Design review of an antibody Fv against an Actinomycetes helix-turn-helix protein

The target is a helix-turn-helix protein from Actinomycetes: MPIRRDAADTQRQERWAATRARVGSNVRRLRLEADLTQEALALESGLSRNHLIELEHGRRGVLFERLEDLAVVLGVPASTLLD

The starting Fv, numbered sequentially along each chain, is: VH: EVQLVESGGGLVQPGGSLRLSCAASGFTFSLWAMNWVRQAPGKGLEWVGEILNKQLGGTTHYAESVKGRFTISRDDSKNSLYLQMNSLKTEDTAVYYCARLLHRMSRGERILMGFSPWGQGTTVTVSS VL: DIVMTQTPLSLSVTPGQPASISCKSSQSLLDSNGINYLNWVLQKPGQSPQRLIYEASNRASGVPDRFSGSGSGTDFTLKISRVEAEDVGVYYCMQSLRGYTFGQGTKLEIK

Modelled complex:
Amino acid sequence: MPIRRDAADTQRQERWAATRARVGSNVRRLRLEADLTQEALALESGLSRNHLIELEHGRRGVLFERLEDLAVVLGVPASTLLD
Amino acid sequence: EVQLVESGGGLVQPGGSLRLSCAASGFTFSLWAMNWVRQAPGKGLEWVGEILNKQLGGTTHYAESVKGRFTISRDDSKNSLYLQMNSLKTEDTAVYYCARLLHRMSRGERILMGFSPWGQGTTVTVSS
Amino acid sequence: DIVMTQTPLSLSVTPGQPASISCKSSQSLLDSNGINYLNWVLQKPGQSPQRLIYEASNRASGVPDRFSGSGSGTDFTLKISRVEAEDVGVYYCMQSLRGYTFGQGTKLEIK
Repeated sequence: MPIRRDAADTQRQERWAATRARVGSNVRRLRLEADLTQEALALESGLSRNHLIELEHGRRGVLFERLEDLAVVLGVPASTLLD
Repeated sequence: EVQLVESGGGLVQPGGSLRLSCAASGFTFSLWAMNWVRQAPGKGLEWVGEILNKQLGGTTHYAESVKGRFTISRDDSKNSLYLQMNSLKTEDTAVYYCARLLHRMSRGERILMGFSPWGQGTTVTVSS
Repeated sequence: DIVMTQTPLSLSVTPGQPASISCKSSQSLLDSNGINYLNWVLQKPGQSPQRLIYEASNRASGVPDRFSGSGSGTDFTLKISRVEAEDVGVYYCMQSLRGYTFGQGTKLEIK
């Protein structure tokens, strides 16, 4: 087992999962604060409903440009979604 | 969870002043426009005024019946909304509610979605 | 100012029966995006107001599906398909197109 290379890959996957969870949690929180359905937010931001559901659960990421689309609909700076 | 709690109501004589507070919790207060709505005894609801969130300029707007006498302010660091009432009249007697204005943005347009939540209200009685 | 007129001002309904409340505005509440800036608010006895319907027909979170809103422009209706005891209170329509103006309220009672 190439321990050093496997450890670096594991650390990267952990950071990516943590980032997806944080972004997903922030999107869900702000959507619920606005009393928007996942369907409504997806429609207004240009994501598919399934992509938004997966995004909120932390199972799927988004391109940086899509993060801006979500932020615009939610009325926040894009940086808020990364906090 | 999402909660607004008003305080500061009481009995005051005509011409007097009173300051109401509204404490917010359970949501990101700084992102939302906030409003005061009042209800005179046995009467319906009457909008008093609003203060926009900072991103929208933080401006205030008032019903004509209170303009020049009432001042709305907010302190986002304390999650608090305030209503300063001066030159009070007997017709200002009411339960005063704070309420959050819900909105969404759609391609640069702000779409209003009504008031939620409302606080439990605080009673102001203006009487000699 | 946009004037909001509700009818009836009082309504007494047998449990399980439908109820209907009308709200008329002095000006159209329909914007160029096809959105009607009409809201319905319920104030139960001894409680603060609560949001029911926004944009004429969208139920707020937690509002039972027996509540439905309809209408466009100047004429709007709130319907309750089967009135329950917990539905008692005063129902207000409110426009949010230009400032905020409430109707006079409709008191719903059981019996």

All structures and binding effects described here are predicted by computation, and none has been measured in the laboratory.

The first variant changes H:Leu31 to Tyr in CDR-H1 (H: and L: mark the antibody's heavy and light chains, and target residues have no prefix). The leucine rests against the target's Val76. Predicted binding is weaker than for the starting design, which remains the parent sequence, the best design so far and the basis of the next variant. The tyrosine cannot be placed reliably, but its ring may be too bulky for this spot.

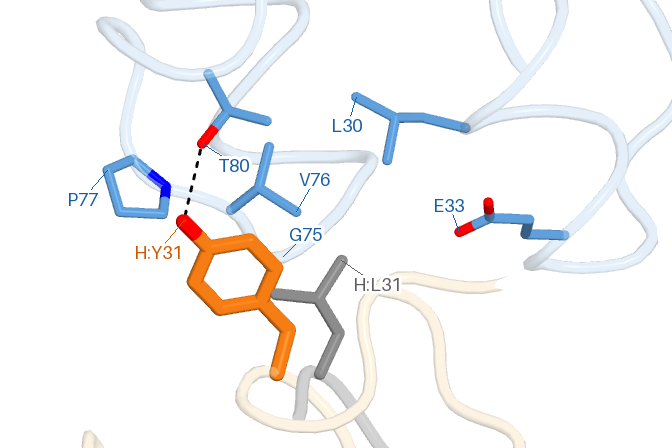
H:Leu31 to Tyr near Leu30, Glu33 and Val76, with the old side chain in gray, the new one in orange and target residues in blue. Each close-up shows one of several predicted models, with close polar atoms joined by dashes; a bond that most other predictions lack is treated as absent in the text.

In CDR-H3, H:Met113 to Phe replaces a side chain that lies against Leu36. This variant has weaker predicted binding and is set aside. The position of the phenylalanine is uncertain; perhaps a rigid ring cannot fit around Leu36 as flexible methionine does.

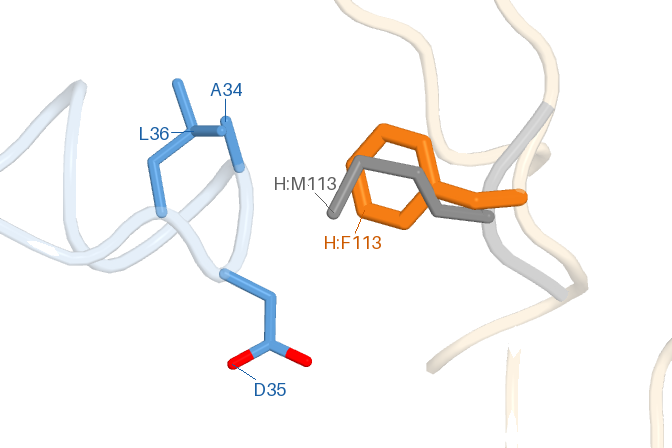
H:Met113 to Phe beside Ala34, Asp35 and Leu36.

L:Ser61 to Tyr alters a CDR-L2 residue that hydrogen bonds to Asp35 through both backbone and side chain. Binding is predicted to be weaker, so serine stays. The model does not settle on a position for the tyrosine, whose hydroxyl probably reaches too far to reproduce serine's bond.

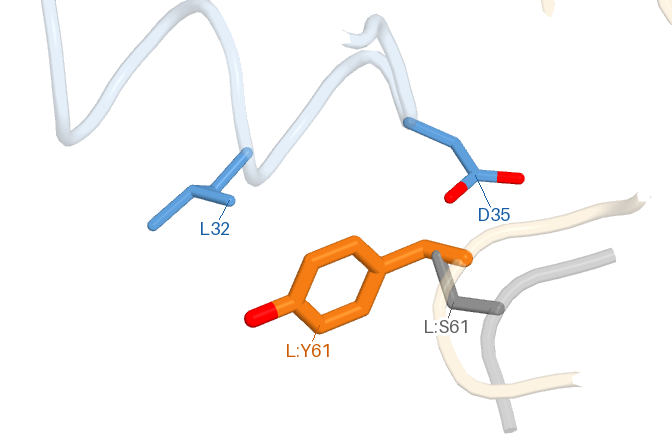
L:Ser61 to Tyr with Leu32 and Asp35.

The framework mutation L:Tyr54 to His affects a residue that only grazes Asp35. Predicted binding is about the same, and the parent sequence is retained. Histidine makes no consistent contact with the target, which suggests that the tyrosine's light touch adds little.

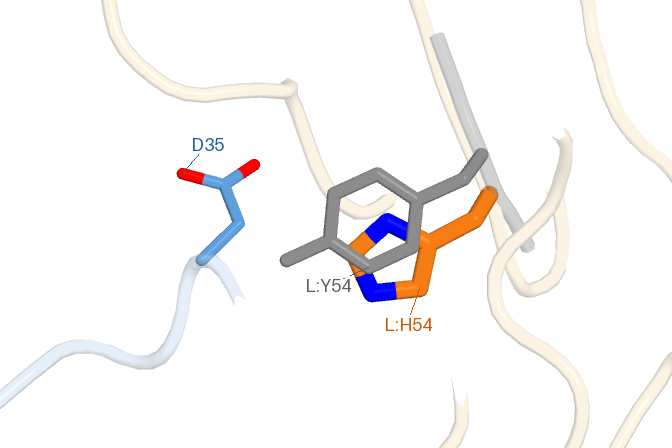
L:Tyr54 to His near Asp35.

H:Ser106 to Arg changes a CDR-H3 residue that hydrogen bonds to Glu44, on a target helix. Predicted binding is much stronger, and this variant becomes the parent sequence. The arginine forms a salt bridge with Glu44, while nearby H:Arg104, already paired with that glutamate, now packs against it too. A second positive charge at the carboxylate likely explains the gain.

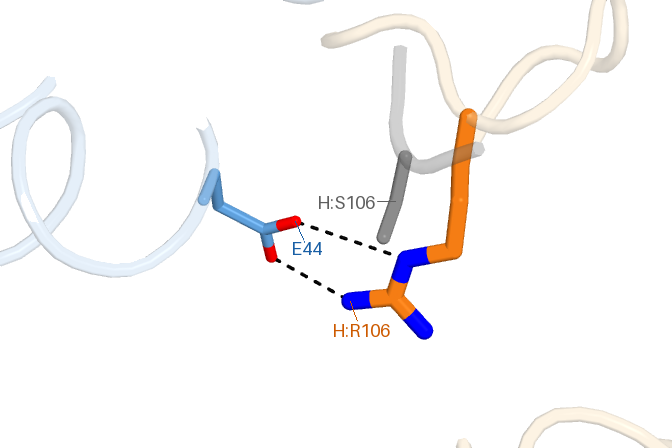
H:Ser106 to Arg with Glu44.

H:Met113 to Lys puts a charged group in place of the methionine that contacts Leu36. The result is much weaker predicted binding, and methionine is kept. The lysine has no reliable modelled position. Since it is as flexible as methionine, the likely cost is bringing a charge against a nonpolar surface.

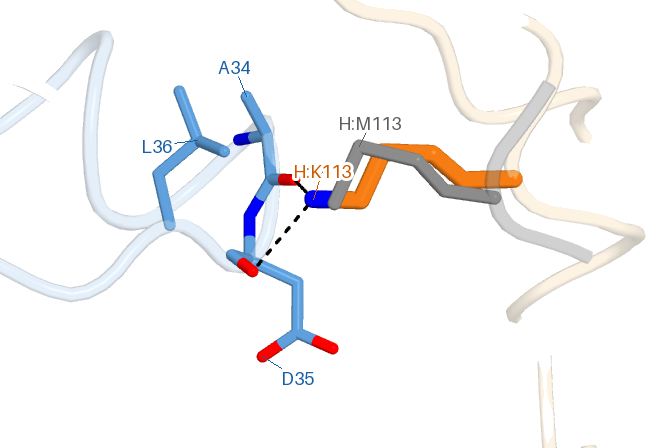
H:Met113 to Lys beside Ala34, Asp35 and Leu36.

H:Leu31 to Lys replaces the CDR-H1 leucine that meets Val76. Predicted binding is weaker than for the parent sequence, which stands. The lysine makes a salt bridge with Glu33 and a hydrogen bond to the Leu74 backbone, but gives up the Val76 contact. These polar bonds apparently do not repay the lost packing, and with the tyrosine result this suggests a preference for a medium-sized aliphatic side chain.

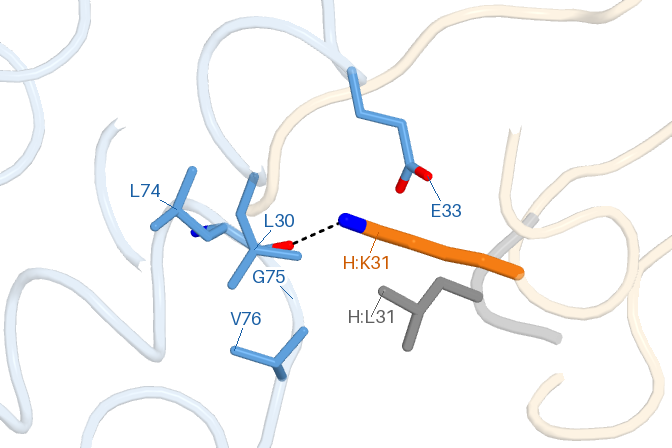
H:Leu31 to Lys among Glu33, Leu74 and Val76.

In CDR-L2, L:Ala60 to Tyr enlarges a residue that has only marginal contact with Asp35. The variant is predicted to bind much more weakly and is dropped. With the tyrosine's placement unresolved, contacts do not explain the loss, though there may be no room for a ring next to L:Ser61.

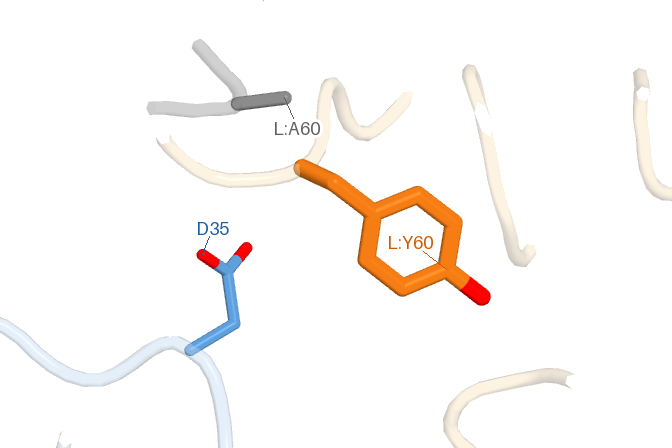
L:Ala60 to Tyr near Asp35.

The next variant carries H:Met105 to Tyr in CDR-H3. In the parent sequence, the methionine touches Gly75, and its backbone hydrogen bonds to that of Val73. Predicted binding is stronger, and the mutation is carried forward. Tyrosine keeps both contacts and adds packing against Val73, although H:Trp32 loses its hydrogen bond to Glu33. The broad ring probably covers this junction of helix and loop more fully.

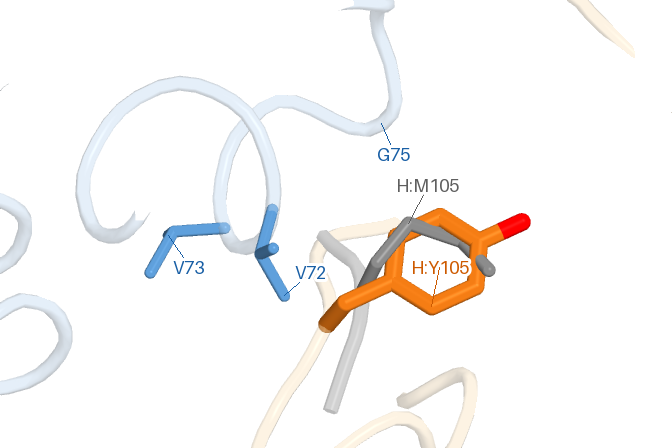
H:Met105 to Tyr with Val72, Val73 and Gly75.

H:Arg100 to Lys, also in CDR-H3, exchanges one basic residue for another where the arginine hydrogen bonds to the Glu33 backbone. Binding is predicted to be stronger, so lysine joins the parent sequence. It makes the same bond, and the hydrogen bond from H:Trp32 to Glu33 returns. The smaller charged group may leave the tryptophan room to line up.

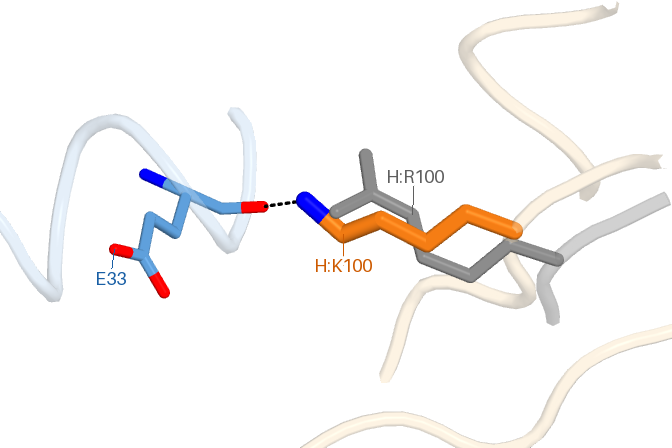
H:Arg100 to Lys with Glu33.

In CDR-H2, H:Gln55 to Val changes a residue that just brushes the loop of Gly75, Val76 and Pro77. Predicted binding is essentially unchanged, and glutamine stays. Valine finds no lasting contact, so this position seems peripheral.

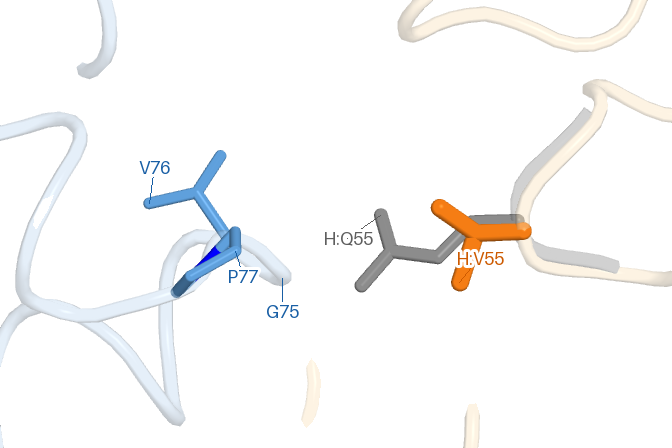
H:Gln55 to Val near Gly75, Val76 and Pro77.

H:Tyr105 to Ile substitutes a branched aliphatic side chain for the ring lying over Val73 and Gly75. Predicted binding comes out weaker, and the parent sequence keeps tyrosine. Isoleucine preserves the backbone bond to Val73 and contacts Val72 and Val73, but not Gly75. Of the three residues tried here, only tyrosine packs against Val73 and Gly75 at once, which may be its advantage.

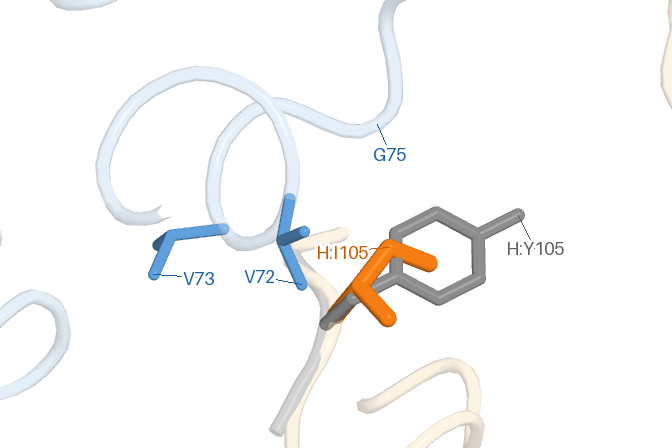
H:Tyr105 to Ile with Val72, Val73 and Gly75.

H:Arg106 to Glu reverses the charge of a residue salt-bridged to Glu44. Predicted binding is much weaker, so arginine is retained. The new glutamate sits against Glu44, bringing two negative charges together, and H:Arg104 loses both its salt bridge and its packing there. The order of arginine over serine over glutamate points to charge as the deciding property.

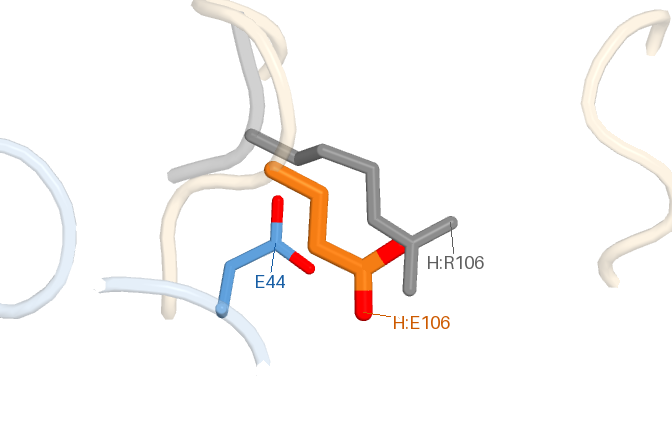
H:Arg106 to Glu with Glu44.

In the same loop, H:Arg104 to Lys replaces an arginine that lies against Leu36 and Glu44 and forms a salt bridge with the latter. There is little change in predicted binding, and the parent sequence stands. Lysine keeps both interactions with Glu44 but loses Leu36, suggesting that the charge pairing is the part that matters.

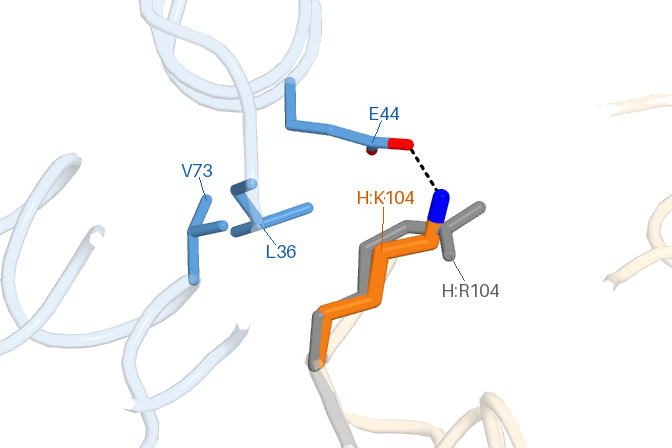
H:Arg104 to Lys among Leu36, Glu44 and Val73.

L:Tyr54 to Ile returns to the framework residue at the fringe of Asp35. This time predicted binding is much weaker, and the mutation is not kept. Isoleucine has no stable target contact, but L:Ser61 now bonds to Asp35 through its side chain instead of its backbone, and H:Leu102 gains contact with Asp35. Because histidine is tolerated, a flat ring here may support the antibody's arrangement around that aspartate.

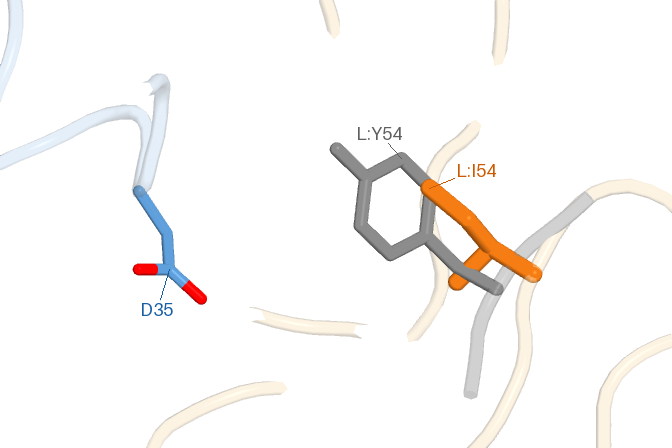
L:Tyr54 to Ile near Asp35.

H:Thr28 to Asp alters a CDR-H1 residue whose side chain hydrogen bonds to Arg29 and Glu33, and whose backbone also bonds to Glu33. Predicted binding holds about level, and threonine stays. Aspartate keeps only the backbone bond, so the side-chain bonds appear dispensable.

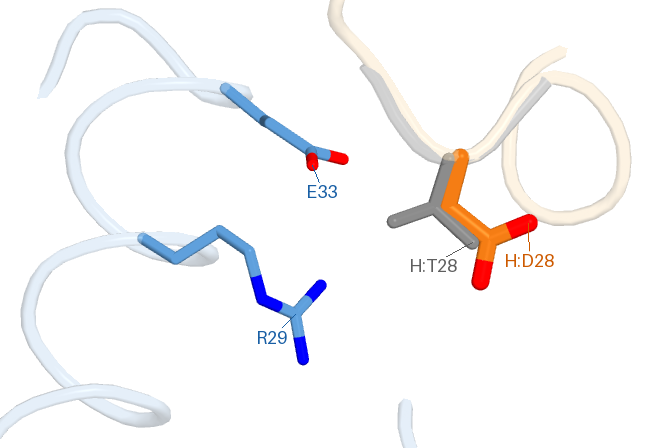
H:Thr28 to Asp with Arg29 and Glu33.

H:Leu102 to Lys changes the CDR-H3 residue that sits against Ala34. The variant shows much weaker predicted binding and is set aside. Where the lysine would lie is unclear, but burying a charge at a nonpolar contact is a plausible cause.

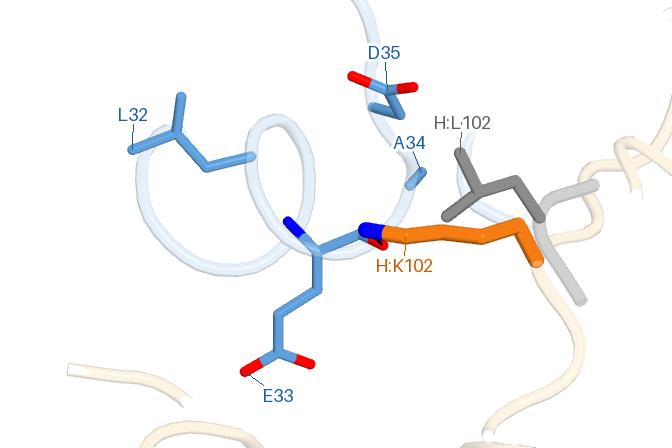
H:Leu102 to Lys beside Glu33, Ala34 and Asp35.

The best design combines H:Ser106 to Arg, H:Met105 to Tyr and H:Arg100 to Lys. Its predicted binding is much stronger than that of the starting design, and its interface is modelled with confidence.

Its sequence is: VH: EVQLVESGGGLVQPGGSLRLSCAASGFTFSLWAMNWVRQAPGKGLEWVGEILNKQLGGTTHYAESVKGRFTISRDDSKNSLYLQMNSLKTEDTAVYYCAKLLHRYRRGERILMGFSPWGQGTTVTVSS VL: DIVMTQTPLSLSVTPGQPASISCKSSQSLLDSNGINYLNWVLQKPGQSPQRLIYEASNRASGVPDRFSGSGSGTDFTLKISRVEAEDVGVYYCMQSLRGYTFGQGTKLEIK

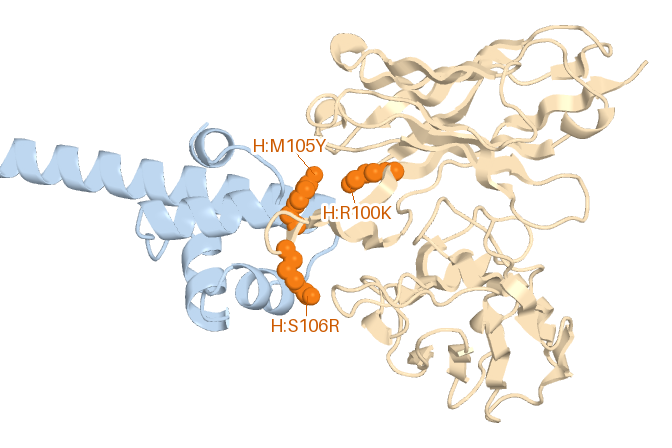
The final complex, with the target in pale blue, the antibody in pale orange and the side chains that differ from the start as orange spheres.

For this target, the predictions favor positive charge facing Glu44, with arginine at H:106 and either arginine or lysine at H:104. They favor tyrosine at H:105, covering Val73 and Gly75 while its backbone bonds to Val73. Around Glu33, lysine is preferred to arginine at H:100, alongside contacts from H:Phe27, H:Trp32 and the backbone of H:Thr28. Asp35 is held by L:Arg51 and the backbone of L:Ser61. The importance of H:Phe27, H:Trp32 and L:Arg51 is untested by mutation.

The predictions also favor keeping the nonpolar side chains of H:Leu31, H:Leu102 and H:Met113 against Val76, Ala34 and Leu36 respectively, along with small residues at L:60 and L:61 and a ring at L:54. They argue against an acid at H:106, tyrosine at H:31, L:60 or L:61, phenylalanine at H:113, and lysine at any of the three nonpolar positions, however acidic the nearby target surface looks.